# Mutations in an antibody Fv against an Alcaligenaceae type III secretion protein

The antibody covers a mostly helical surface of its target, a type III secretion protein from Alcaligenaceae, of which the sequence here may be a single domain. The patch mixes aliphatic side chains with histidines, a short loop and basic residues.

Target sequence: MEDWDSLSAQWLCRRARLLALNGHVSRGLVYQLVAHHMQPVDIGVLHGLAELFAMAGDGTRALTVTNKMEALGVPASDLALLRIDAHLALGQFDTATELLARYDRGPEANA

Starting Fv: VH: QVQLVQSGAEVKKPGASVKVSCKAFGYTSTEYTIHWVRQAPGQGLEWVGWIIMLVPLTNYAQKFQGRVTMTRDTSISTAYMELSRLRSDDTAVYYCARRDLVEPDKIIWGQGTMVTVSS VL: DIQMTQSPSSVSASVGDRVTIACRASESLGRNLNWYQQRPGKAPQLLIYAINFLQSGVPSRFSGSGSGTDFTLTINSLQPEDFATYYCQQNKNEPYTFGGGTKLEIK

In silico complex, binder last:
Amino acid sequence: MEDWDSLSAQWLCRRARLLALNGHVSRGLVYQLVAHHMQPVDIGVLHGLAELFAMAGDGTRALTVTNKMEALGVPASDLALLRIDAHLALGQFDTATELLARYDRGPEANA
Amino acid sequence: QVQLVQSGAEVKKPGASVKVSCKAFGYTSTEYTIHWVRQAPGQGLEWVGWIIMLVPLTNYAQKFQGRVTMTRDTSISTAYMELSRLRSDDTAVYYCARRDLVEPDKIIWGQGTMVTVSS
Amino acid sequence: DIQMTQSPSSVSASVGDRVTIACRASESLGRNLNWYQQRPGKAPQLLIYAINFLQSGVPSRFSGSGSGTDFTLTINSLQPEDFATYYCQQNKNEPYTFGGGTKLEIK
């Protein structure tokens, strides 16, 4: 029995991810947008939203979400993979390659 | 340049119902929520509920459960709030507010609709 | 429901003054605290979201601070257009509740 009265953002995010992994990205994005509406500054919800936008081909909105996450205090190193995916969705392959190269080197390689 | 225009003022008797409309003008997608907020004369703000335009999911403050119904017609970019079994303490200005699903800090307000409930 | 207590209920101030408005929640909000400005006869407008992020077009004389259950709106060097009513609002849990408002008057 579905209990919509006890619906949570975490449940919606899990559903969104399952739908997206099964090729239903547009439907998954609807669930993720509802979760985002319920919890607009939750970092986990924002992470899923950026992922779903990139998977849907909307790299611009994916980048916008990662910029909000950074403003909320998420380190840029934690956003690198999301931003790589966003730039790939935009066809900005040189930018994505440069980000991937920095990500692969890691802090220990540059220290 | 999205603008929200609400239906005109209403005078109702106790026990009646009122249905307020909120029409969006400009270039809009369905990727937004309409919130309803009311303000009794000389009083503060009170959240009534929301409806998502993309999918017609609703959520109402417990205080209004059973008396409020929110609907939408995406073909004319319009949201509705119906409040039934009106009482004198439902007298208020009712505002709709558009909140973007992607950028929820982007909020646009309607002009408000005065609903007066008197015998 | 999360209770929002706002103080003072009104304040008289002069142009150029500094004003602070307090907001207390009945439980911790994380970053789910917003400030609205309402001029007489107008709809409310979002001023600050997520404690301290200014809405586009809001002058830098406005600032927000706080954490947990205690939050503050500060207005430096008041201008004539700042005389309005200010509301805090939580958006952690529905129903999204507002503080009782603080009316900022000229004097």

All structures and outcomes here are computed predictions, and none has been tested experimentally. Residues are numbered sequentially along each chain, with no antibody numbering scheme, and VH or VL marks those of the binder.

In the starting design, VH Thr33, His35, Trp50 and Leu101 surround target His37, while CDR-H2 covers target Val30 and Val34. This design is the first running best, and each mutant is built on the running best and compared with it.

## VH Val55 to Lys and VL Phe53 to Val

Changing VH Val55 to Lys and VL Phe53 to Val gives a far poorer predicted binder. The original valine rests on target Val30 and the phenylalanine on target Ala71 and Leu72, but the mutant cannot be placed reliably. Either a charge against a nonpolar patch or a shortened hydrophobic side chain could be responsible.

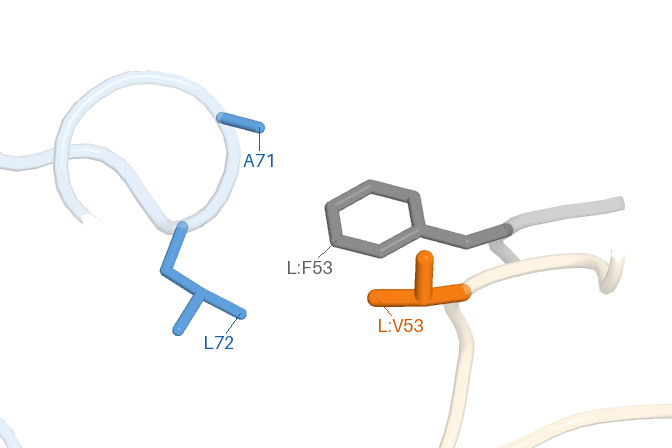
VL Phe53 to Val beside target Ala71 and Leu72, with the old side chain gray, the new one orange and target residues blue. The close-ups each come from a single predicted structure, whose polar contacts are dashed; the text follows the consensus of the predictions, so the two can differ.

## VH Leu101 to Val

VH Leu101 to Val is a large predicted loss. This CDR-H3 leucine lies against target Leu33 and His37, and its backbone hydrogen-bonds to target His36. With valine the binding mode becomes uncertain, perhaps because a shorter side chain branched near the backbone cannot fill the same space.

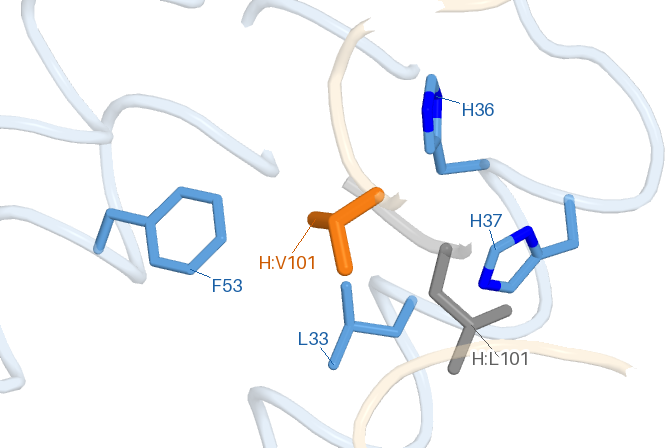
VH Leu101 to Val with target Leu33, His36, His37 and Phe53.

## VL Arg31 to Ile

VL Arg31 to Ile scores below the running best. The CDR-L1 arginine only grazes target Val41 and Leu72, whereas isoleucine settles onto that valine. Elsewhere, VH His35 gains packing on target His37 and VL Tyr96 hydrogen-bonds to the backbone of target Met38, while VH Leu57 leaves target Val34. These contacts do not readily explain the loss.

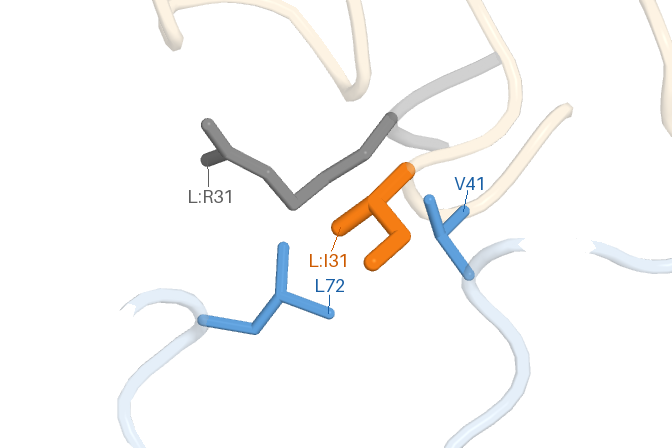
VL Arg31 to Ile next to target Val41 and Leu72.

## VH Glu31 to Ile and VL Asn91 to Leu

Together, VH Glu31 to Ile and VL Asn91 to Leu come out far behind in the prediction. The glutamate forms a salt bridge with target Arg61, and the asparagine brushes target Met38 and Pro40. Isoleucine cannot keep that charge pair, but with two mutations and no dependable model of the complex, the cause stays open.

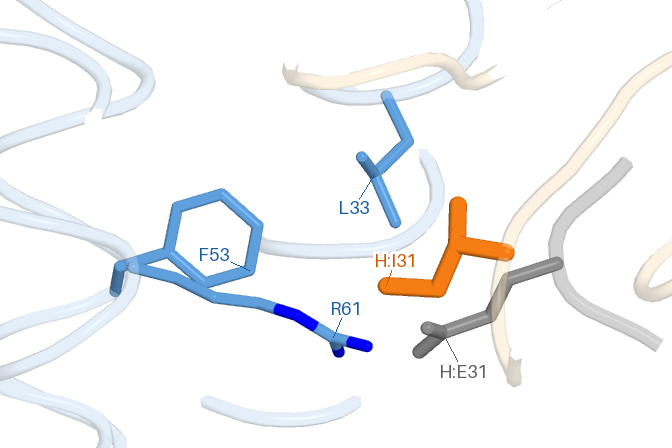
VH Glu31 to Ile near target Leu33, Phe53 and Arg61.

## VH Leu101 to His

VH Leu101 to His is expected to hurt binding greatly. No clear arrangement replaces the leucine's fit against target Leu33 and His37. A flat, polar ring is probably a poor substitute for an aliphatic side chain here.

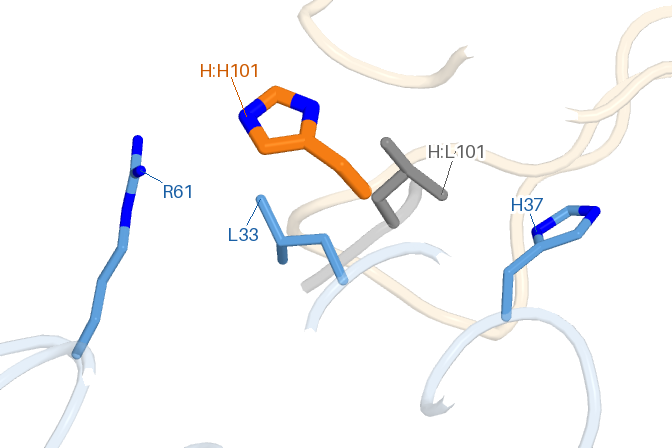
VH Leu101 to His with target Leu33, His37 and Arg61.

## VH Leu101 to Tyr

With VH Leu101 changed to Tyr, the mutant scores far below the running best. Its position on the target is unresolved. Tyrosine offers ample surface to target Leu33 and His37, so the result suggests that leucine's shape matters more than bulk.

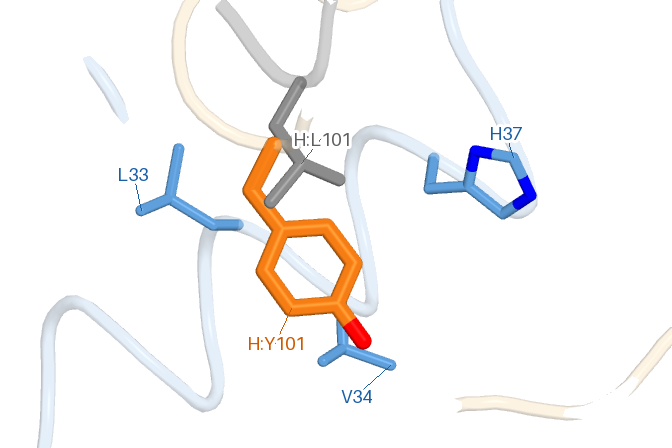
VH Leu101 to Tyr with target Leu33, Val34 and His37.

## VH Thr33 to Ser

VH Thr33 to Ser brings a large predicted gain and becomes the running best. Both side chains hydrogen-bond to target His37 and lie against it. VH Ile52 now reaches that histidine too, although the backbone hydrogen bond from VH Val102 to target His36 is lost. Dropping the methyl group while keeping the hydroxyl may let target His37 sit more snugly among the VH loops.

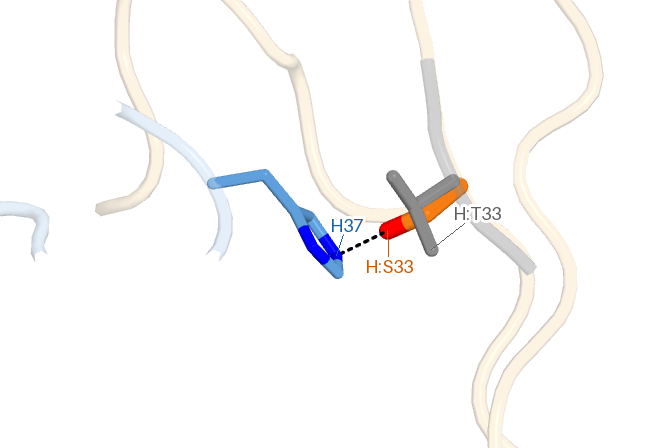
VH Thr33 to Ser beside target His37.

## VH Arg99 to Glu and VL Glu94 to Asp

Pairing VH Arg99 to Glu with VL Glu94 to Asp makes a much poorer predicted binder. Beforehand, the arginine only skims target His37 and Pro40, and the VL glutamate has no consistent target contact. Afterward, the complex is too uncertain to read. The charge reversal might disturb the already acidic CDR-H3, but neither mutation is tested alone.

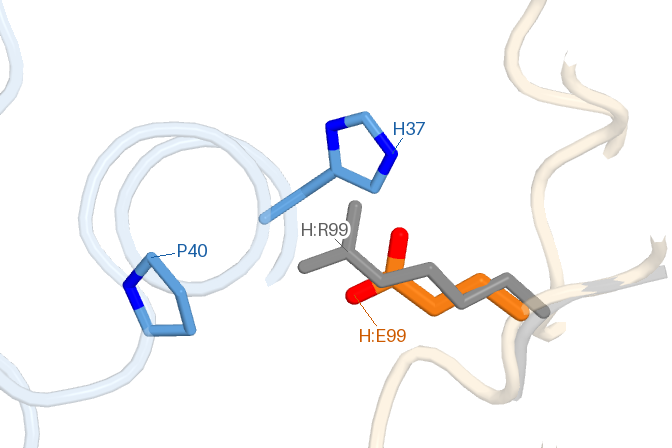
VH Arg99 to Glu near target His37 and Pro40.

## VH Ser33 to Leu

A large predicted loss follows from VH Ser33 to Leu. Leucine cannot supply serine's hydrogen bond to target His37, and the mutant finds no convincing placement. Its greater size probably also crowds the histidine.

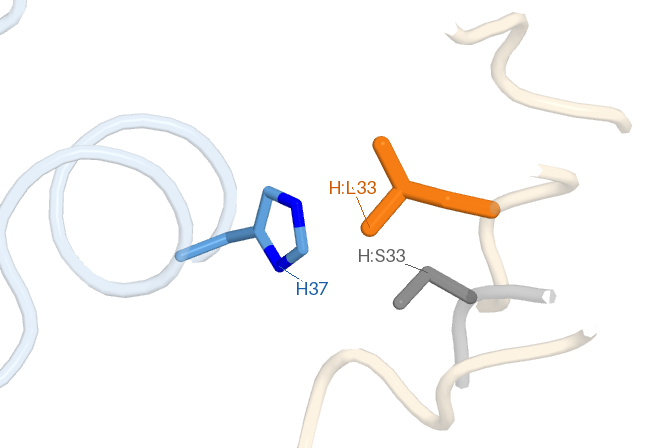
VH Ser33 to Leu beside target His37.

## VH Leu101 to Thr

VH Leu101 to Thr falls far behind in the prediction. No trustworthy binding mode emerges. Threonine is shaped like valine and is more polar, so it likely also fails to cover target Leu33 and His37 as leucine does.

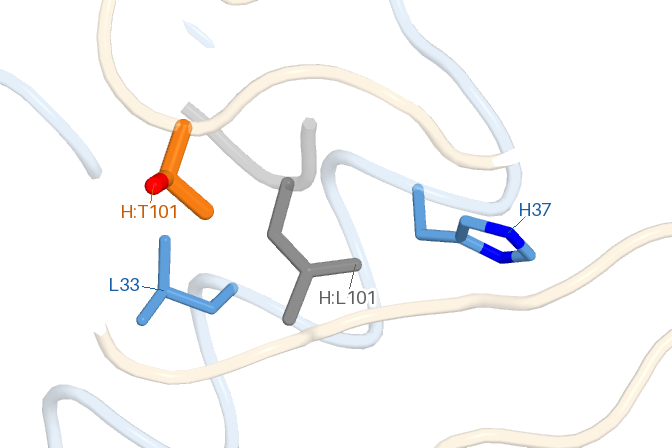
VH Leu101 to Thr, laid onto the earlier design's pose, with target Leu33 and His37.

## VL Phe53 to Leu and VL Asn93 to Ser

VL Phe53 to Leu with VL Asn93 to Ser yields a better predicted binder, and both mutations carry forward. Leucine keeps the contact with target Ala71 but gives up target Leu72, while neither residue at VL position 93 steadily engages the target. The backbone hydrogen bond from VH Val102 to target His36 returns. An aromatic ring thus seems unnecessary at VL position 53, though the gain belongs to the pair.

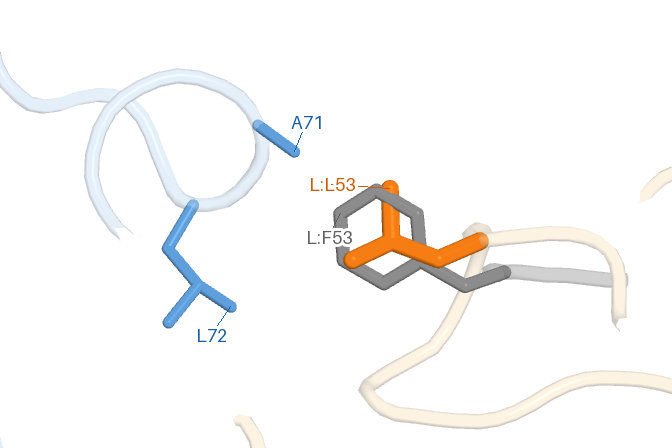
VL Phe53 to Leu beside target Ala71 and Leu72.

## VL Asn91 to Phe

VL Asn91 to Phe scores above the running best and takes its place. Where asparagine hardly reaches target Pro40, the ring lies against both Pro40 and Val41 in the target's loop, a nonpolar surface that plausibly suits it better. In CDR-H3, VH Glu103 and Asp105 also gain salt bridges to target Lys68, with the glutamate packing against it, so part of the benefit may be indirect.

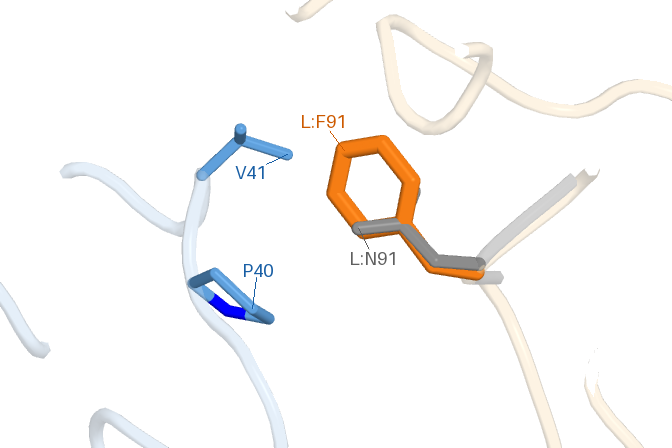
VL Asn91 to Phe with target Pro40 and Val41.

## VH Arg99 to Leu

VH Arg99 to Leu leaves the prediction about level and is not kept. In the running best, the arginine hydrogen-bonds to the backbone of target His37. Leucine makes no lasting target contact, but VH His35 gains a hydrogen bond to the same histidine, which may compensate. A positive charge appears dispensable here.

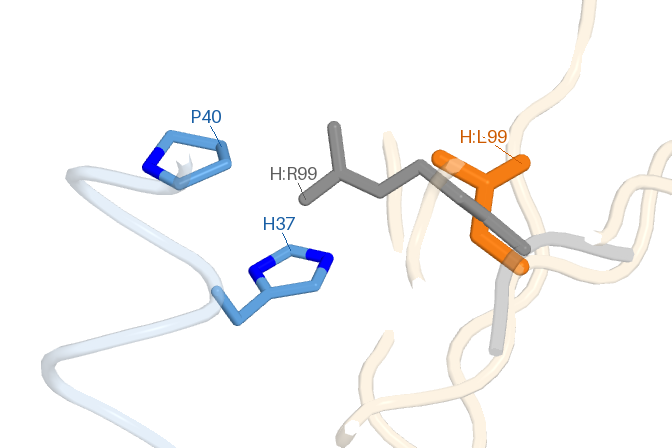
VH Arg99 to Leu near target His37 and Pro40.

## VH Leu54 to Pro and VH Pro104 to Gly

The mutant combining VH Leu54 to Pro and VH Pro104 to Gly scores far below the running best. The original leucine covers target Val30 and Leu33, the original proline covers target His36 and Pro40, and neither replacement holds a contact. VH Leu57 also leaves target Trp4, and VH Glu103 loses its salt bridge to target Lys68. Adding or removing proline can reshape a loop, so either mutation could contribute.

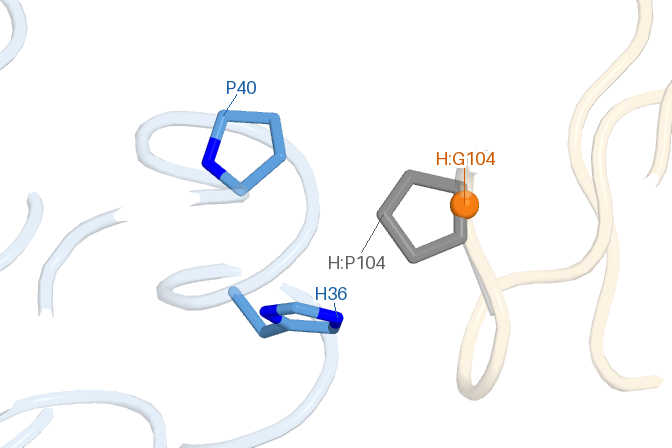
VH Pro104 to Gly with target His36 and Pro40.

## VH Glu31 to Trp and VH Leu57 to Ile

VH Glu31 to Trp plus VH Leu57 to Ile scores about the same as the running best, which stays in place. Tryptophan trades the salt bridge for packing against target Leu33, Phe53 and Arg61. Isoleucine retains target Val34 but loses target Met1 and Trp4. The mutations may each be neutral, or their effects may cancel.

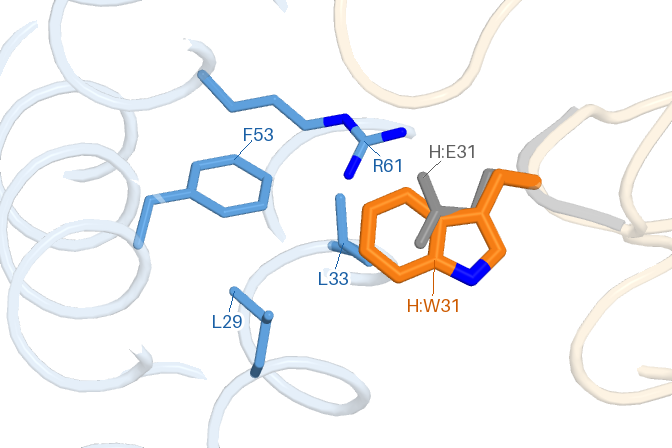
VH Glu31 to Trp near target Leu29, Leu33, Phe53 and Arg61.

## VH Ser33 to Asn

Mutating VH Ser33 to Asn produces a far poorer predicted binder. Asparagine keeps both the hydrogen bond and the packing with target His37, and VH Leu101 gains a backbone hydrogen bond to target His36, so the contacts do not account for the loss. Limited room would fit the whole series, in which serine leads threonine, and both leucine and asparagine fall far behind serine.

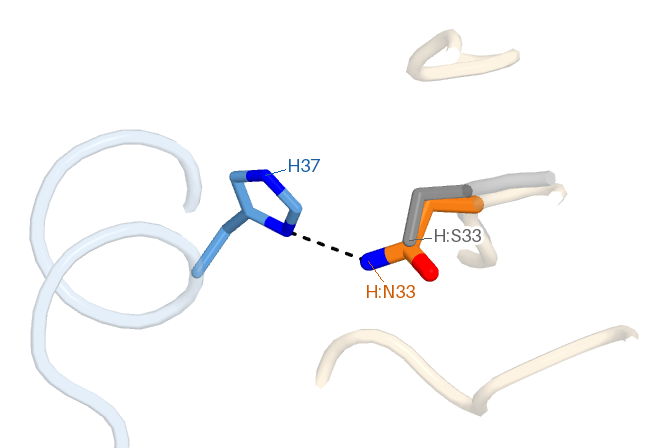
VH Ser33 to Asn beside target His37.

## The resulting design

The best design overall carries VH Thr33 to Ser, VL Phe53 to Leu, VL Asn91 to Phe and VL Asn93 to Ser. It comes out far ahead of the start in the prediction, and its interface is modelled with confidence.

Final Fv: VH: QVQLVQSGAEVKKPGASVKVSCKAFGYTSTEYSIHWVRQAPGQGLEWVGWIIMLVPLTNYAQKFQGRVTMTRDTSISTAYMELSRLRSDDTAVYYCARRDLVEPDKIIWGQGTMVTVSS VL: DIQMTQSPSSVSASVGDRVTIACRASESLGRNLNWYQQRPGKAPQLLIYAINLLQSGVPSRFSGSGSGTDFTLTINSLQPEDFATYYCQQFKSEPYTFGGGTKLEIK

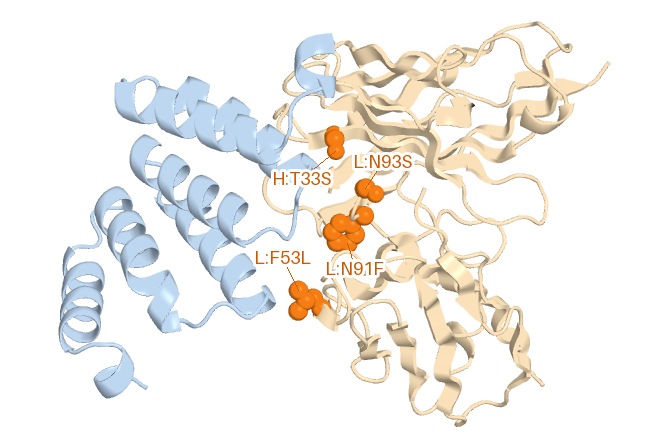
The whole final complex, with the target pale blue, the binder pale orange and side chains that differ from the start as orange spheres.

## What this target wants from a binder

The predictions favor a close fit around target His37, with a small hydroxyl side chain, serine, at VH position 33 and leucine at VH position 101. VH Trp50 and Ile52 complete that enclosure, although neither is varied here.

Around this center, they favor nonpolar cover. Phenylalanine at VL position 91, against target Pro40 and Val41, is expected to help as a single mutation. The evidence for VH Leu54, VH Pro104 and VL Leu53 comes only from paired mutations. Acidic VH Glu31, Glu103 and Asp105 meet target Arg61 and Lys68, though tryptophan at VH position 31 is tolerated alongside VH Ile57. VH position 99 accepts either arginine or leucine.

The predictions argue most clearly against larger side chains at VH position 33 and shorter, polar or aromatic ones at VH position 101. Less certainly, they also disfavor lysine at VH position 55, glutamate at VH position 99, and adding or removing proline where the VH loops touch the target.